Engineer: Which surface does this nanobody cover on its target, a type II toxin-antitoxin system VapC family toxin from Burkholderiales?

The target sequence is MIYVDTSAWIALQLHEAKTEAVQAWVEARGMTGLACAEWVKTEYASALSIKRRRGDIDDNHFERAHRAFGKICVAGPTWLSVETPDFFEAARLCADPATKMRAGDALHLAVAMRCQCTEFLSLDMVLNDNAKRLGLGAITL

The starting nanobody is DVQLQESGGGLVQAGGSLRLSCAASGSLSSMYLAGWWRQAPGKEREFVARILRSGSTLLADSVKGRFTISIDSAENTLALQMNRLKPEDTAVYYCFAVDGGDYWGQGTQVTVSS

The two are predicted to dock like this:
């Protein structure tokens, strides 16, 4: 399975610098074999809320991005549960300051590793570096 | 602070086998991850295999079916069983572990002659 973090889903919907690269990648791969933690649902909603408050997107784009993600939640990737052990392992993964990981990013890695994902897609360079460090095939777009 | 020391490297003919071991100063079975990376001359260090605390393993595609990774809890050692060795497996092999921080061994040379 290929684990896809929140950054890729945001870029897919919000016309960011990497939007075309993510769209092409998803189109070539399809949704079969993609996996995400349920945590992505929380992060996606938070990211859209932040972007709207800052004026980076308007109300129309905000509503379209929520609807598009709703379709992905129903018929898209495999949704992975977040388990109590994932929080424990995520804390250990991000404890060293040299990792530069944020708490939510470490949780993605913990879930991906527990669920035996072999590849990892993120647009966050720090998160990709950590995925590669842990032996995941980091996909760079 | 965990210290890692590799052993078992050496010269072997193609098709042969080697078993690498890594002794650790702390409990390997309690580490988040223990594994092996390798570096061939003039190349970047590359992933070989790892084992999680859960017992889940992952091997690089280039070594699947030939290499096996395990932890011996009684001896507190990480092992890499390398079978059907090829010249392209020639590298320095590093023991690697993660638990809060990264820990590296000093490396052991594996040379596979044709």
């Amino acid at each position: 399975m290929i684990y896809v973090d929140t950054s890729a889903w945001i870029a897919l919907q919000l016309h960011e610098a990497k939007t075309e690269a993510v769209q092409a990648w998803v189109e070539a791969r399809g949704m079969t074999g993609l996996a995400c933690a349920e945590w992505v649902k929380t992060e996606y909603a938070s990211a859209l809320s932040i972007k709207r408050r800052r004026g980076d997107i308007d109300d129309n784009h905000f509503e379209r991005a929520h609807r598009a993600f709703g379709k992905i939640c129903v018929a898209g990737p495999t949704w992975l549960s977040v388990e109590t052990p994932d929080f424990f392992e995520a804390a250990r993964l991000c404890a060293d300051p040299a990792t530069k990981m944020r708490a939510g990013d470490a949780l993605h890695l913990a879930v991906a590793m527990r669920c035996q994902c072999t590849e990892f897609l993120s647009l966050d360079m720090v998160l990709n570096d950590n995925a590669k460090r842990l032996g995941l095939g980091a996909i760079t777009l | 602070d965990v210290q890692l020391q590799e052993s078992g490297g050496g010269l072997v003919q193609a098709g042969g086998s080697l078993r690498l071991s890594c002794a650790a100063s702390g409990s390997l079975s309690s580490m988040y991850l223990a594994g092996w990376w390798r570096q061939a001359p003039g190349k970047e260090r590359e992933f070989v295999a790892r084992i999680l605390r859960s017992g889940s393993t992952l091997l690089a595609d280039s070594v699947k079916g030939r290499f096996t990774i395990s932890i011996d809890s009684a001896e507190n050692t990480l092992a890499l069983q390398m079978n059907r060795l090829k010249p392209e497996d020639t590298a320095v092999y590093y023991c690697f572990a993660v638990d809060g921080g990264d820990y590296w061994g000093q490396g052991t040379q594996v040379t596979v002659s044709s």

Analyst: It covers a helical stretch from the target's Phe88 to Ala95, nearby Met113, another helical patch from Lys132 to Leu134, and adjoining loops. Numbering is sequential along each chain, not an antibody scheme. All structures and binding outcomes here are computed from a model's assessment of the interface, not measured.

Engineer: The starting design is our parent. What does the first trial, F96G with D99T, do?

Analyst: It is a far poorer predicted binder, with no reliable pose. In CDR3, the parent's Phe96 only grazes the target's Arg133, but Asp99 forms a salt bridge with the target's Arg92 that neutral threonine cannot reproduce.

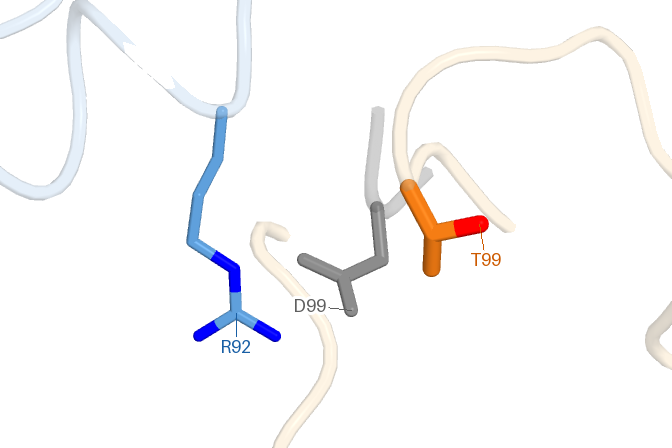
D99T near the target's Arg92, with the old side chain gray, the new one orange and target residues blue. Each close-up shows one of several predicted models, with close polar atoms joined by dashes; the text follows the consensus of the predictions, so the two can differ.

Engineer: What about Y32K with F96K?

Analyst: The modelled interaction gets much weaker, and the pose is uncertain. CDR1's Tyr32 rests against the target's Glu89, Leu93 and Met113. Lysine might complement the glutamate, but its charge may suit the greasy neighbors badly.

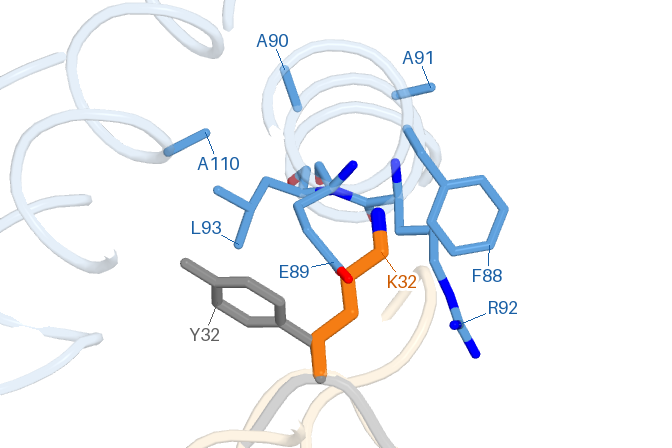
Y32K beside the target's Glu89, Arg92 and Leu93.

Engineer: And Y32K, V98D, D99W and G100E together?

Analyst: They are predicted to destabilize the complex severely, leaving no dependable pose. The parent's Val98 lies against the target's Leu134, probably an awkward place for a charge, and Gly100 makes a backbone hydrogen bond with the target's Asp96, which could repel glutamate. Asp99's salt bridge is also forfeited.

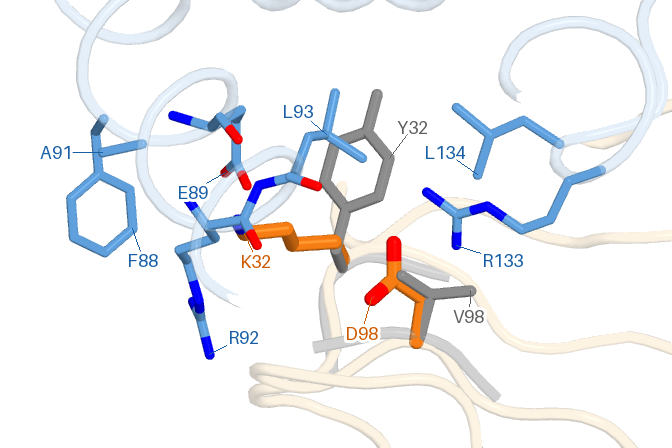
Y32K and V98D with the target's Glu89, Leu93 and Leu134.

Engineer: How does Y32R with R53M fare?

Analyst: It is a much poorer predicted binder and cannot be placed confidently. CDR2's Arg53 pairs with the target's Glu89, while also sitting near the like-charged Arg92. Methionine would remove both that attraction and any repulsion, and Tyr32's ring goes too.

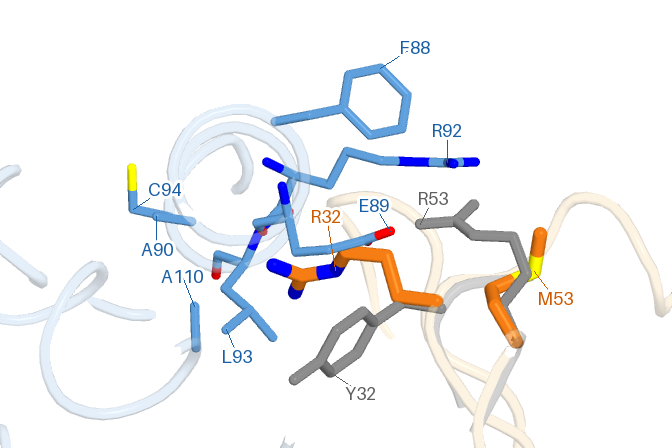
Y32R and R53M near the target's Glu89 and Arg92.

Engineer: Suppose we combine S30Y, Y32T, L52Q and R53K?

Analyst: The modelled interaction weakens sharply, without a trustworthy pose. The parent's Ser30 hardly reaches the target's Arg92, and lysine preserves Arg53's charge. However, Tyr32 and Leu52 both cover the target's Met113, and their replacements offer less nonpolar surface, which may matter.

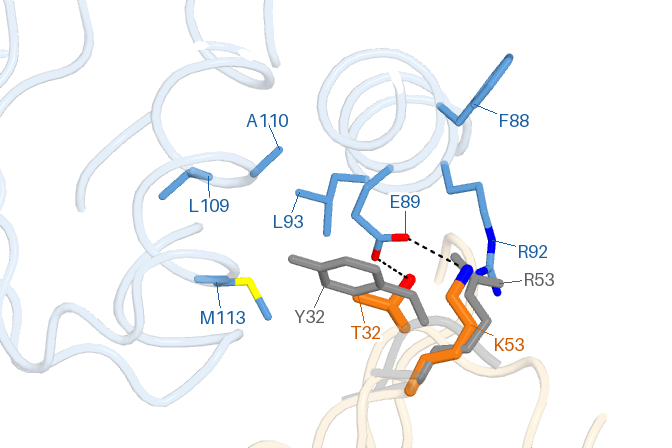
Y32T and R53K with the target's Glu89, Leu93 and Met113.

Engineer: What comes of Y32L, F96Y, G100W and D102E?

Analyst: A far poorer predicted binder, its placement unresolved. The parent's Asp102 forms a salt bridge with the target's Arg133; glutamate keeps the charge but changes the reach. The old contacts do not reveal which mutation is responsible.

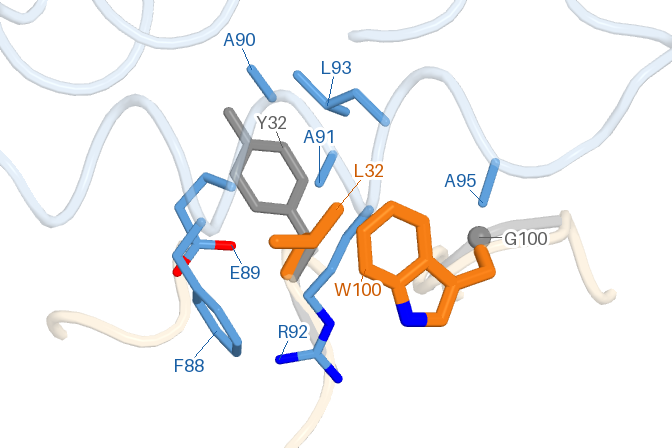
Y32L and G100W near the target's Phe88, Arg92 and Leu93.

Engineer: And Y32R with D99L?

Analyst: This pair is predicted to destabilize the complex greatly, and no convincing pose emerges. It removes the acid paired with the target's Arg92 and adds a positive charge nearby, plausibly a bad combination.

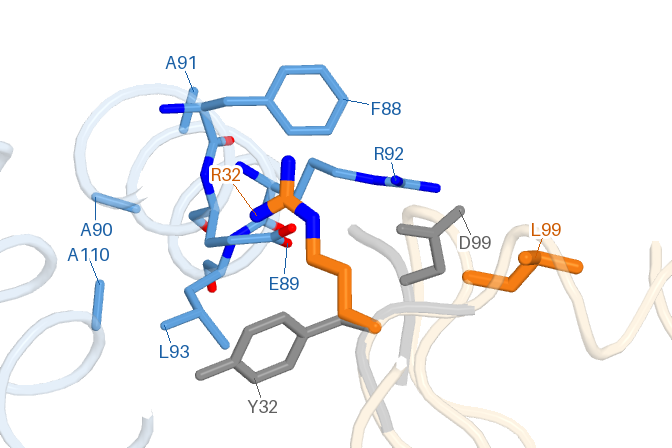
Y32R beside the target's Glu89 and Arg92, in the Y32R, D99L variant.

Engineer: What happens with S56A and G100F?

Analyst: The modelled interaction gets stronger, and this becomes the parent. In CDR2, Ala56 settles against the target's Gln116, which serine only brushed. Where Gly100 offered a backbone hydrogen bond, Phe100 lays a ring against the target's Phe88, Arg92 and Ala95. Added burial probably helps, though neither mutation is tested alone.

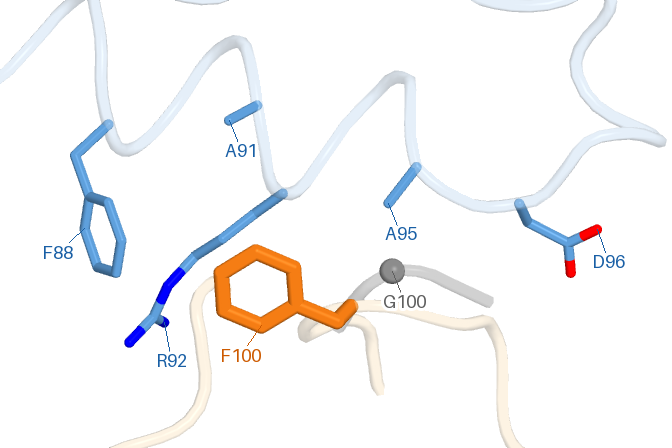
G100F with the target's Phe88, Arg92 and Ala95.

Engineer: From that parent, what do Y32Q and S54N do?

Analyst: They give a poorer predicted binder. Gln32 hydrogen-bonds to the side chain and backbone of the target's Glu89 and leans on Arg92 and Leu93, but lacks tyrosine's contact with Met113. Asn54 just skims the target's Arg114, where serine had no steady partner. New hydrogen bonds apparently do not guarantee a gain.

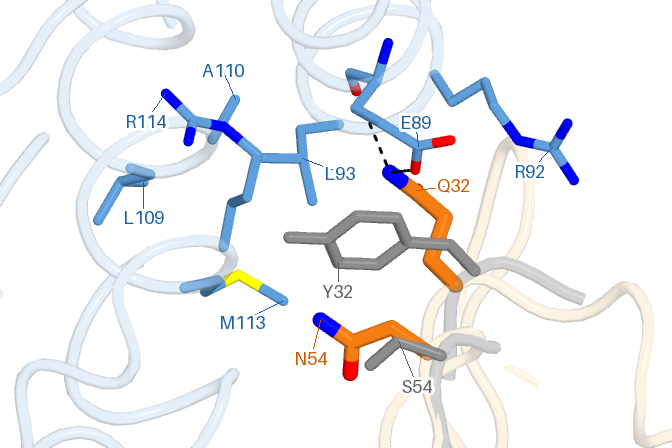
Y32Q and S54N with the target's Glu89, Met113 and Arg114.

Engineer: How about S30Y, L52G, A56N and D99E?

Analyst: The modelled interaction becomes far weaker, with no credible pose. In this parent, Ser30's backbone and Asp99's side chain both hold the target's Arg92, and the mutations could disturb either. Glycine also gives up Leu52's cover of the target's Met113, and asparagine may fit Ala56's spot less well.

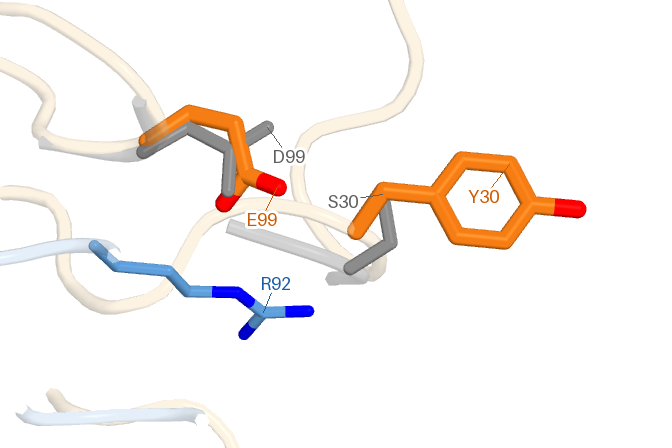
D99E and S30Y around the target's Arg92.

Engineer: And Y32Q paired with L58R?

Analyst: That is predicted to destabilize the complex. Gln32 again trades contact with the target's Met113 for hydrogen bonds to Glu89. CDR2's Arg58 bonds to the backbone of the target's Thr118 and Gly135, which leucine scarcely touched, and meets Leu136. These contacts do not explain the decline.

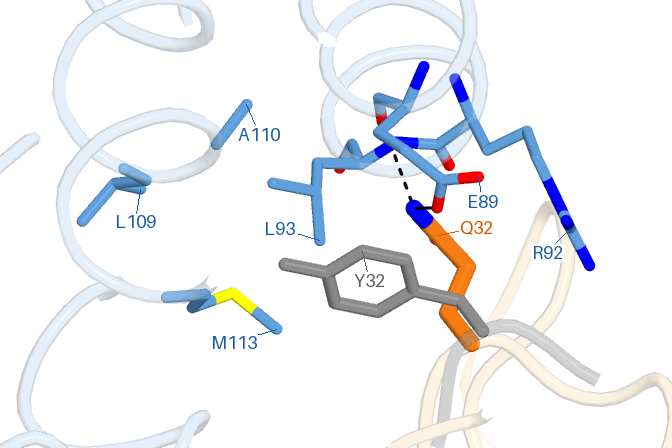
Y32Q with the target's Glu89, Leu93 and Met113.

Engineer: What about A34V, R53D, V98F and F100T?

Analyst: The result is a far poorer predicted binder that finds no clear pose. The parent's Ala34 has no steady contact, and Val98 only light ones. Likelier causes are putting an acid opposite the target's Glu89 and removing Phe100's ring from the target's Phe88.

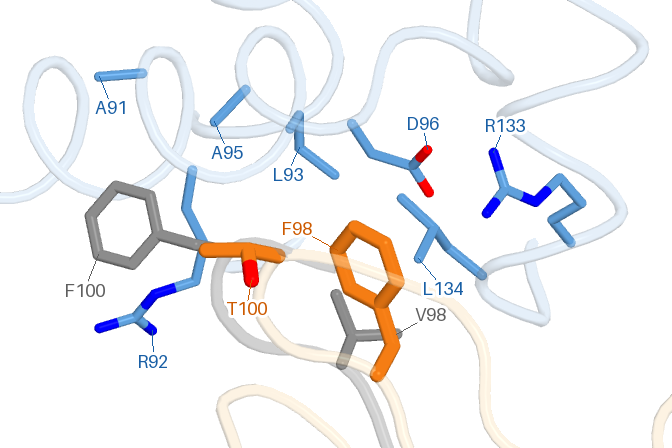
V98F and F100T near the target's Arg92, Ala95 and Leu134.

Engineer: What does Y32Q do with V98H?

Analyst: The pair is predicted to stabilize the complex greatly, and is carried forward. Gln32 makes the same contacts as in its earlier trials. His98 hydrogen-bonds to the backbone of the target's Arg92 and presses on Leu134, which valine now only grazed.

Elsewhere, the binder's Trp37 shifts from the target's Lys132 and Arg133 to Leu134 and Gly135, its Arg50 gains a hydrogen bond to Gly135's backbone, and its Ser30 loses the one to Arg92. Since Y32Q fared worse with other partners, I suspect histidine or the combination matters, but V98H never appears alone.

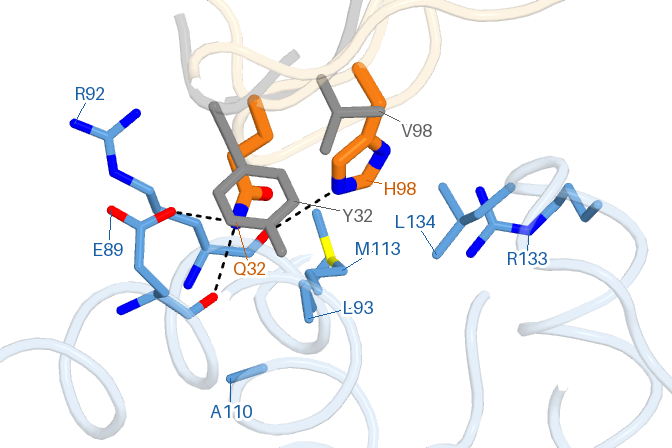
Y32Q and V98H with the target's Glu89, Arg92 and Leu134.

Engineer: On this parent, what follows from R53F, S54G, L58Y and F96I?

Analyst: A much weaker modelled interaction and an undetermined pose. The parent's Ser54, Leu58 and Phe96 make only glancing contacts, so losing Arg53's salt bridge to the target's Glu89 is a natural suspect.

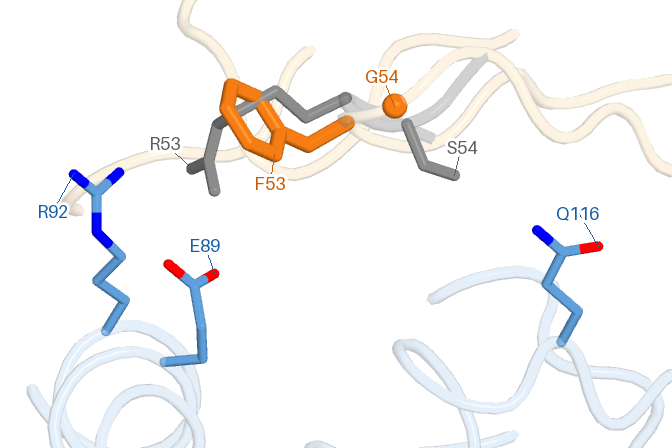
R53F and S54G near the target's Glu89, Arg92 and Gln116.

Engineer: And R50P with F100L?

Analyst: They are predicted to destabilize the complex heavily, leaving the pose in doubt. Proline cannot supply Arg50's hydrogen bond to the target's Gly135 and may distort CDR2. Leucine lacks the flat face that Phe100 sets against the target's Phe88 and Arg92.

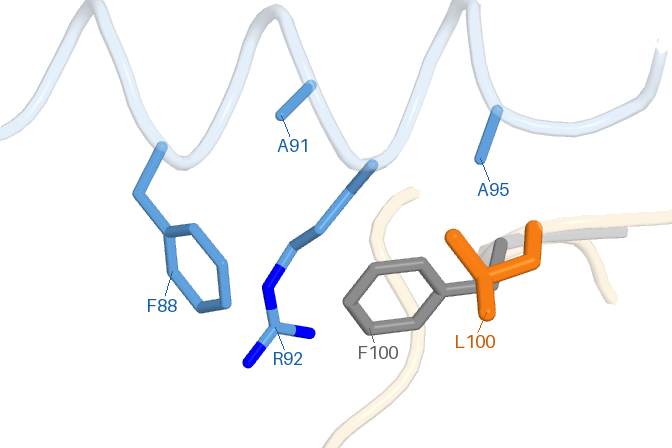
F100L beside the target's Phe88 and Arg92.

Engineer: How do S30Q, L33I, L58R and G101R turn out?

Analyst: They make a better predicted binder, which becomes the parent. Gln30 restores the backbone hydrogen bond to the target's Arg92. Ile33 keeps leucine's contact with the target's Leu134 and adds Met113, perhaps filling in for the departed tyrosine. Arg58 again bonds to the backbone of the target's Thr118 and Gly135, while Arg101 rests on the target's Asp96, which glycine hardly reached. The credit cannot be divided, especially as L58R also appeared in a poorer design.

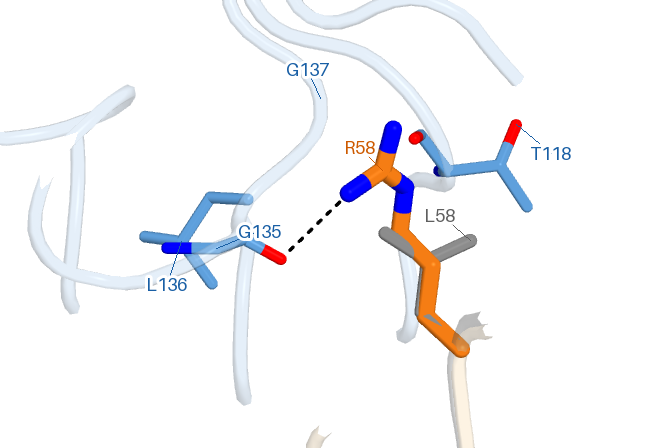
L58R with the target's Thr118, Gly135 and Leu136.

Engineer: What about L52E, R53Y, R101L and D102E?

Analyst: The modelled interaction is far weaker, with no settled pose. Glutamate replaces the leucine against the target's nonpolar Met113, the arginines facing the target's Glu89 and Asp96 disappear, and the acid paired with its Arg133 lengthens. Any of these could contribute.

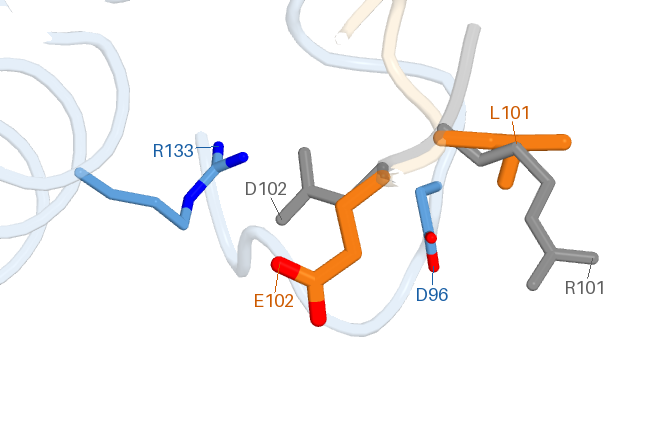
D102E and R101L near the target's Arg133 and Asp96.

Engineer: Which design comes out best overall?

Analyst: The one carrying S30Q, Y32Q, L33I, S56A, L58R, V98H, F100 in place of glycine and G101R. It is a far better predicted binder than the start, with a confidently modelled interface.

Its sequence is DVQLQESGGGLVQAGGSLRLSCAASGSLSQMQIAGWWRQAPGKEREFVARILRSGATRLADSVKGRFTISIDSAENTLALQMNRLKPEDTAVYYCFAHDFRDYWGQGTQVTVSS

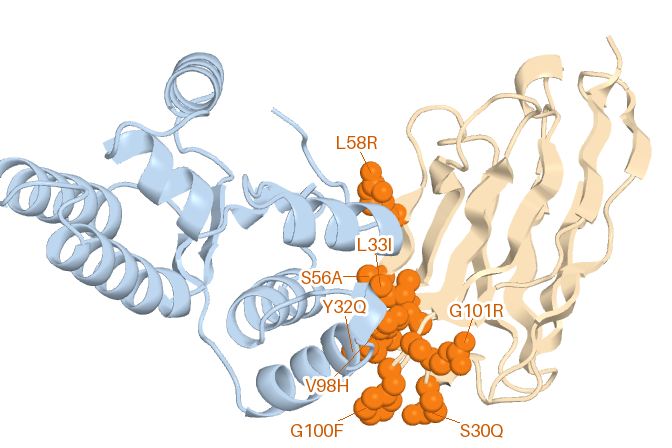
The final complex, with the target pale blue, the binder pale orange and side chains that differ from the start as orange spheres.

Engineer: So what does this target want from a binder?

Analyst: The predictions favor complementary charges: the binder's Arg53 opposite the target's Glu89, Asp99 opposite Arg92, and Asp102 opposite Arg133. They favor nonpolar cover too, with the binder's Phe100 on Phe88 and Arg92, Ile33 and Leu52 on Met113, and Trp37 and Phe96 on Leu134. Hydrogen bonds to the target's backbone complete the interface, from the binder's Gln32 together with His98 along the helix, and from Arg50 and Arg58 around Gly135.

The predictions argue against a positive charge at binder position 32, losing Leu52 or the Phe100 ring, and altering the salt-bridging residues, even conservatively. Every trial combines mutations, though, so these preferences remain inferences.